Substitutions in a minibinder against a bacterial UspA domain protein

A glutamine stands out at this site on a bacterial UspA domain protein: it is a strand residue in a surface otherwise built from helices and loops. Its amide can both donate and accept hydrogen bonds, whereas the nearby helices offer mostly nonpolar side chains.

Target sequence: MLKIMIAVDGSEPSLDAVHHAISLVRQGLQAHFVLAHVQQEASLFELATQDSDMIAAASVDAGMHLVAPAVALVRAAGISYEVEIGLGEPAAALADIAESTGCEQIIIGALGQGGLRRVLIGSVSREVARNSRLPVTIVKHAEPQDEEGEEDLGPE

Starting minibinder, 65 residues long: MSLRIKILQDWYILRYLVEKSGNEKILAKLEPFLEKIKTGDEEELKEYEEELEEVFEEFVESARQ

All structures and outcomes here come from a computed model and have not been verified by measurement.

The binder lays its first helix across the site, and its third helix meets the target around L44 and A48. Each variant is made from, and compared with, the best design so far, called the template. Initially this is the starting design.

The first variant combines Q9M and Y16L in the first helix. Binder Q9 hydrogen-bonds to that strand glutamine, target Q39, while Y16 lies against target A57, A58 and D61. The pair is predicted to impair binding severely, and the model finds no reliable placement for the binder. Methionine lacks the amide and leucine the broad ring, so either loss could be responsible.

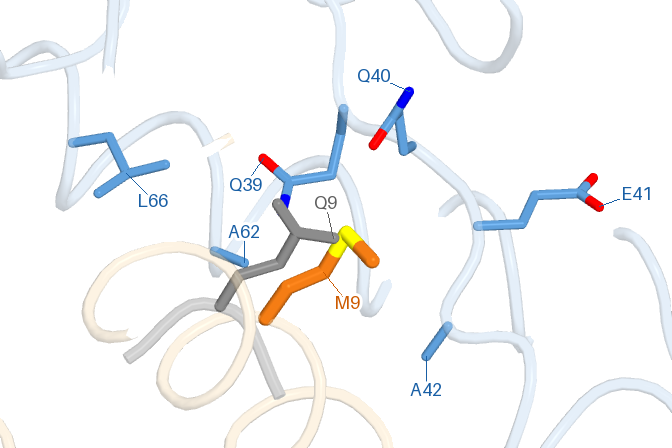
Q9M with target Q39, A62 and L66; close-ups show the old side chain in gray, the new one in orange and target residues in blue. These views use one predicted model apiece and draw its polar contacts as dashes; the discussion ignores those that don't recur across predictions.

I13T and L17F alter the nonpolar face of the same helix. I13 rests on target A58 and A62, and L17 on target M54, I55 and A58. The modelled interaction gets weaker. T13 only grazes the alanines, and F17 keeps M54 and A58 but not I55. The smaller, more polar threonine probably covers this patch less well.

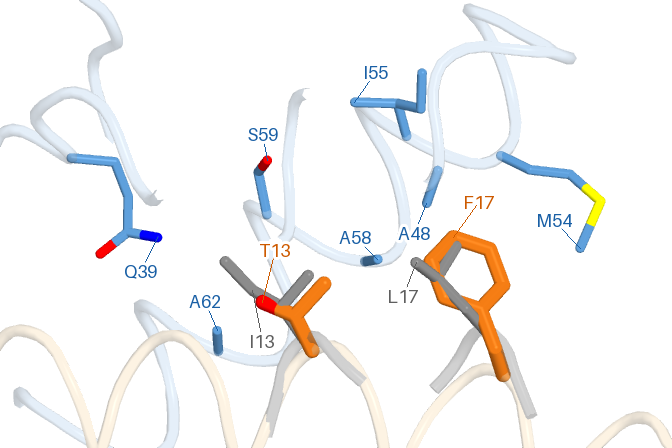
L17F and I13T with target M54, I55, A58 and A62.

L17H changes that leucine again, alongside F56V, which removes a third-helix ring from target L44 and A48. Predicted binding declines. H17 touches target F45, M54 and A58, but V56 hardly reaches the target. New contacts from binder D10 to target S43 and binder F59 to target F45 apparently cannot make up for the lost hydrophobic bulk.

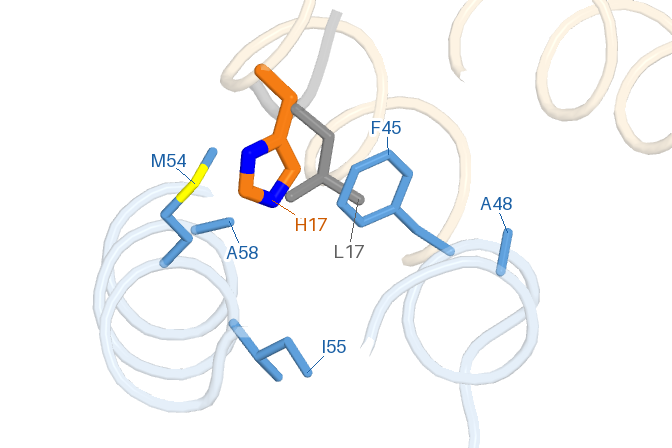
L17H with target F45, M54, I55 and A58.

Next, I5R replaces an isoleucine sitting on target G10, and V60M a third-helix valine with no consistent target contact. Together they are predicted to impair binding. Yet R5 forms a salt bridge with target D9 and a hydrogen bond to its backbone, M60 brushes target A48, and hydrogen bonds appear to target S43 and the Q40 backbone. These contacts do not explain the result, though exposed polar bonds often gain little because they compete with water.

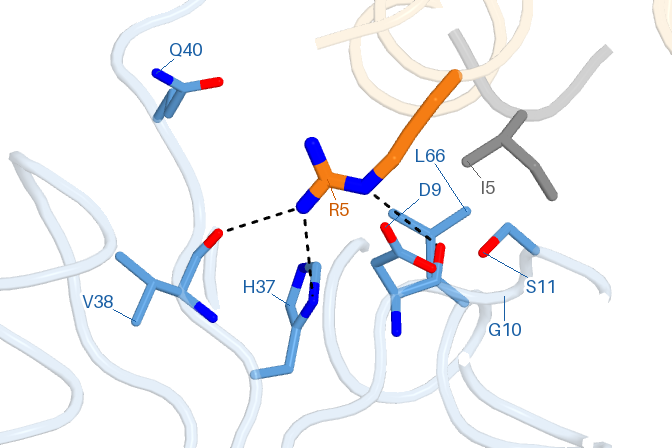
I5R with target D9, G10 and S11.

Y12I comes with V60L, another change at that peripheral valine. Binder Y12, in the first helix, covers target A62 and H65. The modelled interaction becomes much weaker, with no dependable binding geometry. A branched aliphatic side chain may be a poor stand-in for a flat ring here, although V60L could contribute.

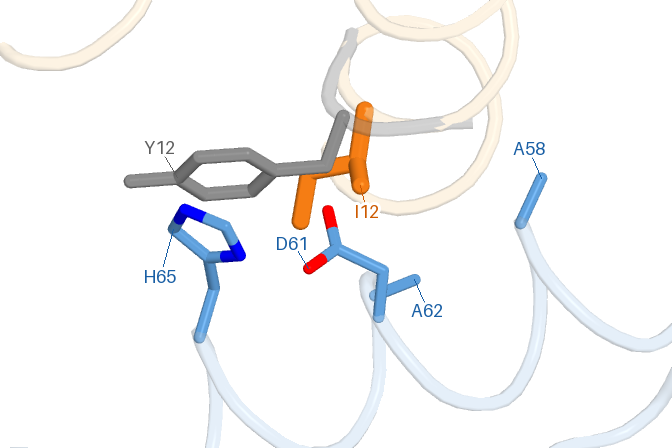
Y12I with target A62 and H65.

L17N puts an amide where leucine meets target M54, I55 and A58, and F59R replaces a third-helix ring that skims target A48. Predicted binding falls sharply, and the binder's position becomes uncertain. Both substitutions bring polar groups toward nonpolar surface, where shedding their water is likely to be costly.

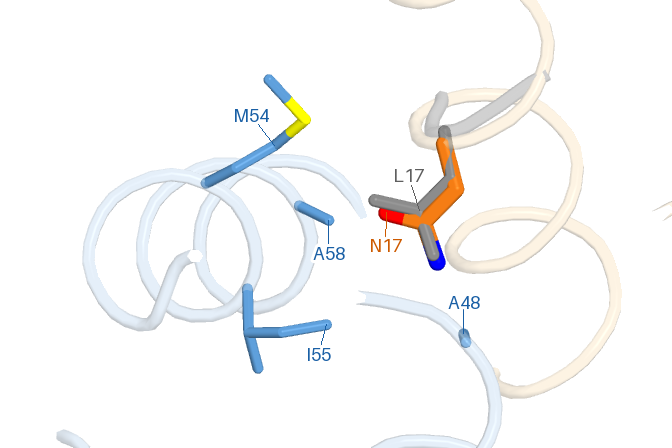
L17N, with the variant laid onto the template's pose, beside target M54, I55 and A58.

Q9S shortens the partner of target Q39, while L17G removes the side chain facing target M54, I55 and A58. This variant is predicted to impair binding greatly, and no trustworthy complex emerges. Glycine offers little packing surface and tends to destabilize helices, which may compound any cost of the serine.

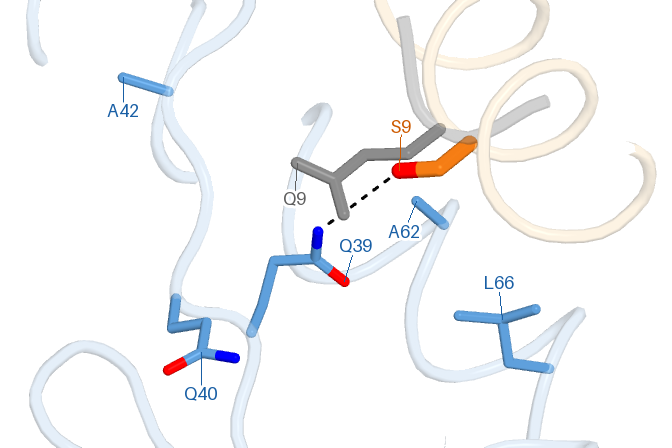
Q9S with target Q39, A62 and L66.

Y12S takes the ring away from target A62 and H65, while L17W enlarges the residue beside target M54. The computed interaction is far weaker, and the model cannot settle on an arrangement. Extra bulk at one position seemingly does not repay its removal at another, and tryptophan may itself fit poorly.

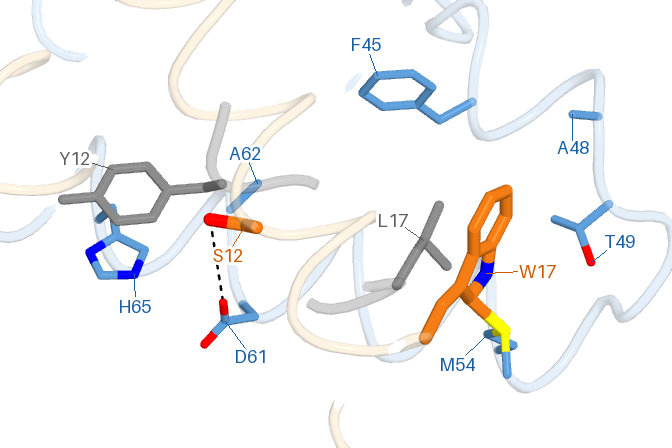
L17W and Y12S with target F45, M54, A62 and H65.

Y16I replaces the tyrosine over target A57, A58 and D61, and F59Y adds a hydroxyl to the ring near target A48. A large loss of binding is predicted. The binder shifts: I16 touches target A58, D61 and A62 but not A57, and Y59 makes no lasting contact. The Y16 ring may help hold the helix in register.

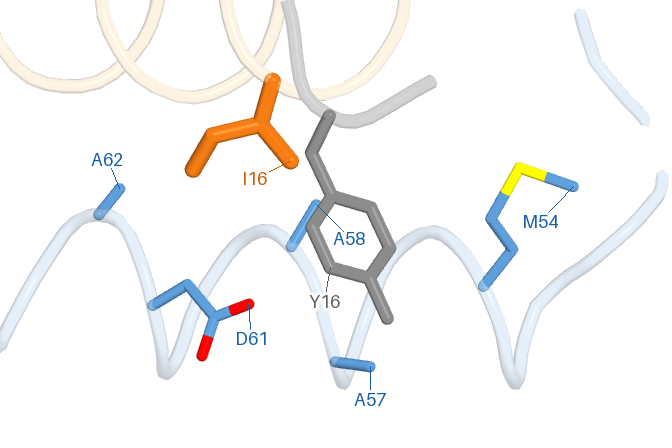
Y16I with target A57, A58, D61 and A62.

Y12S now appears with I13L. The original residues both touch target A62, with Y12 extending to target H65 and I13 to target A58. Modelled binding weakens greatly, leaving no clear docking position. Since leucine preserves size and hydrophobicity, the lost ring is the likelier cause, but altered branching could matter too.

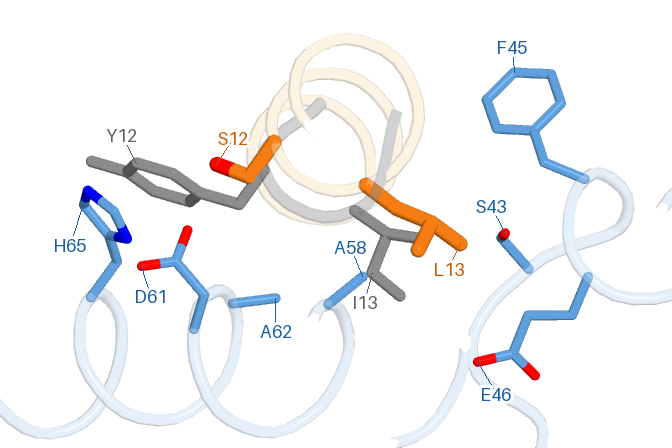
I13L and Y12S with target F45, A58, A62 and H65.

Y12H and Y16L change both tyrosines, which together line the target helix from A57 to H65. The combination is predicted to impair binding severely, and its contacts cannot be assigned with confidence. Histidine is aromatic but smaller and more polar, and leucine has no ring, so the pair probably covers too little of that helix.

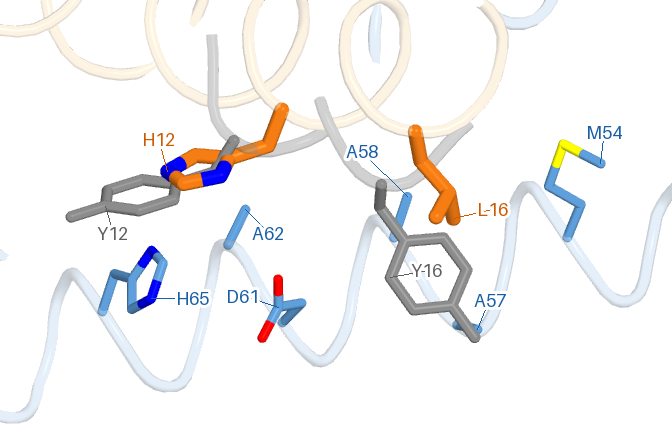
Y16L and Y12H with target A57, A58, D61, A62 and H65.

Q9V removes the amide bonded to target Q39, and F56P the ring against target L44 and A48. The modelled interaction gets much weaker, without a well-defined complex. Valine's side chain cannot hydrogen-bond, and proline may distort the third helix. The starting design is still the template.

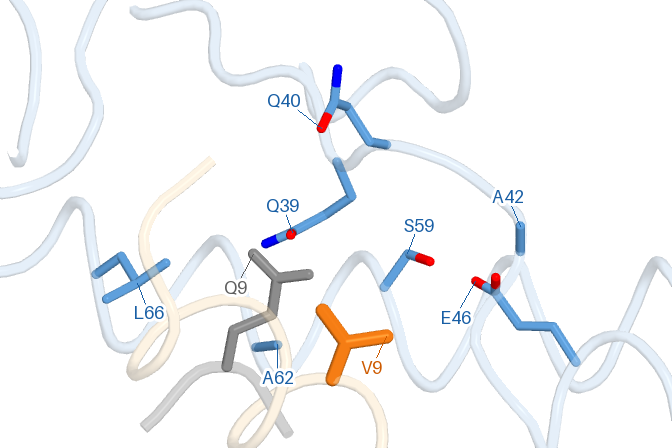
Q9V with target Q39, A62 and L66.

Q9N shortens the partner of target Q39 by one methylene, while K20Q removes the charge from a first-helix residue touching target M54. This pair is predicted to improve binding greatly. N9 keeps the hydrogen bond to Q39 and now nestles against target L66, and Q20 stays on M54. The shorter amide may fit more snugly, or a neutral residue may suit the methionine better; their effects cannot be separated. Both substitutions enter the template.

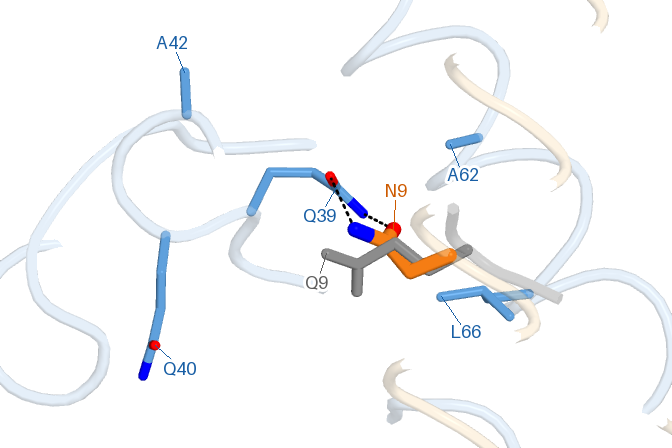
Q9N with target Q39, A62 and L66.

S2D and D41T change binder loop residues, neither of which has a persistent target contact. The modelled interaction gets stronger. D2 reaches target Q113, while T41 still has no regular partner. Elsewhere, binder I5 gains target L66 and binder F56 loses target A48. Extending the interface to the Q113 loop plausibly helps, though T41 could act indirectly. Both substitutions are carried forward.

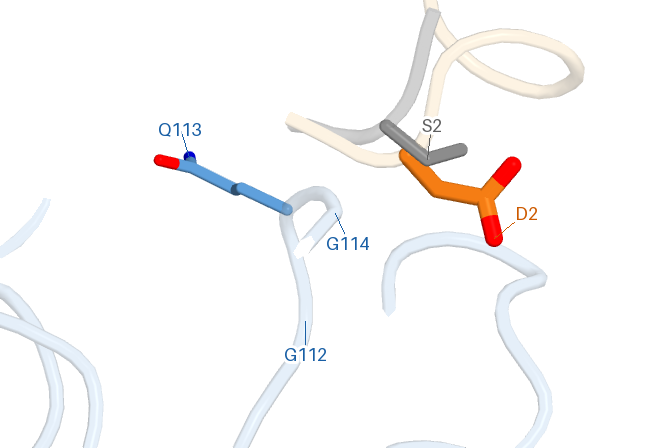
S2D with target G112, Q113 and G114.

On this template, D2L replaces the aspartate beside target Q113, and I5W the isoleucine that now touches target G10, S11 and L66. Binding is predicted to weaken. L2 contacts target Q113 and G114, while W5 keeps G10 and S11 but loses L66. Tryptophan may be too bulky to tuck in, and leucine may suit the polar loop less well.

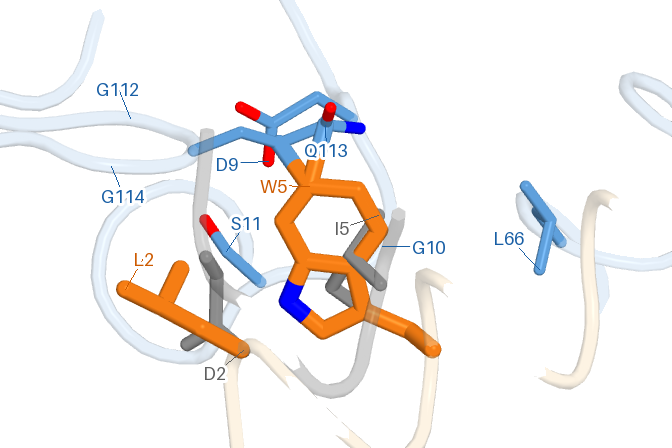
I5W and D2L with target G10, S11, L66, Q113 and G114.

N9S trims the residue linking target Q39 and L66, and I13F enlarges one that lies on target F45, A58 and S59 in this template. The computed interaction weakens. S9 still bonds to Q39 but leaves L66. F13 adds target I55, yet binder L17 loses target F45 and binder V60 loses target L47. The ring may prop its neighbours away from the surface, and serine may be too small to fill its space.

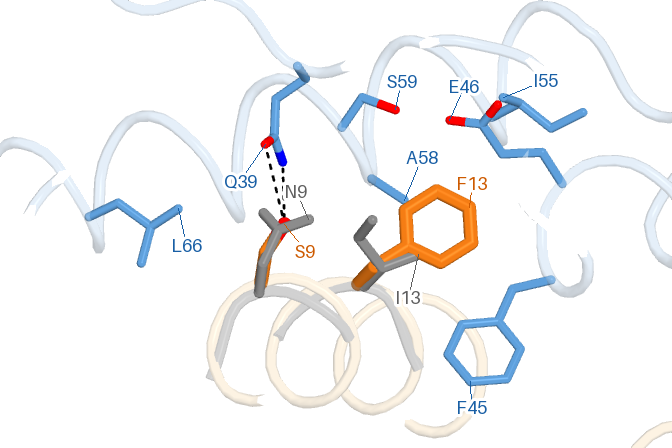
I13F and N9S with target Q39, F45, I55, A58 and L66.

N9R puts a long, charged side chain in place of that same asparagine, and F56V shrinks the residue now resting on target F45 and L47. The pair is predicted to impair binding. R9 touches target Q39 and L66 without the hydrogen bond, V56 meets target L44 instead of its former partners, and binder Q20 leaves target M54. Both the missing bond and the missing ring are plausible causes, and the template is retained.

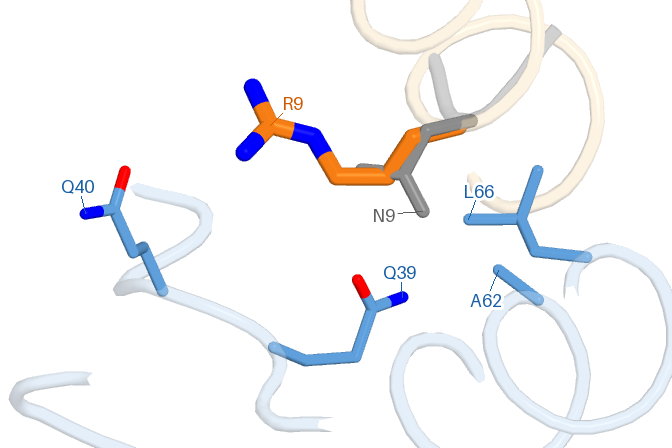
N9R with target Q39, A62 and L66.

The best design overall carries S2D, Q9N, K20Q and D41T. It is predicted to bind much better than the starting design, and its interface is modelled with confidence.

Final sequence: MDLRIKILNDWYILRYLVEQSGNEKILAKLEPFLEKIKTGTEEELKEYEEELEEVFEEFVESARQ

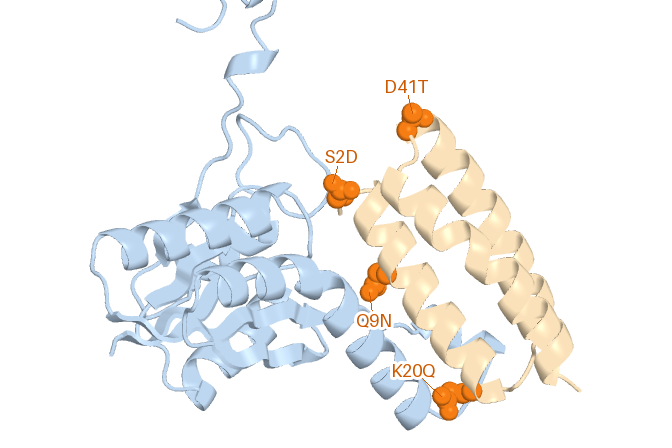
The whole final complex, with the target in pale blue, the binder in pale orange and the side chains changed by S2D, Q9N, K20Q and D41T as orange spheres.

Because substitutions always come in pairs here, preferences at single positions remain inferences. The predictions favor a first helix that carries most of the interface, with tyrosines at binder positions 12 and 16 spread along the target helix from A57 to H65. They also favor medium-sized aliphatic residues: I5 by target G10, S11 and L66, and I13 and L17 around target F45 and A58, with binder L14 also meeting F45. From the third helix, F56, F59 and V60 supply nonpolar cover for target F45, L47 and A48.

Among polar residues, the predictions favor a short amide at binder position 9 that both hydrogen-bonds to target Q39 and touches target L66, accompanied by glutamine at 20 beside target M54 and aspartate at 2 beside target Q113. They disfavor variants that replace either tyrosine, remove the F56 ring, or make positions 5, 13 and 17 bulkier or more polar. Added contacts, even a salt bridge, do not by themselves mean stronger predicted binding to this target.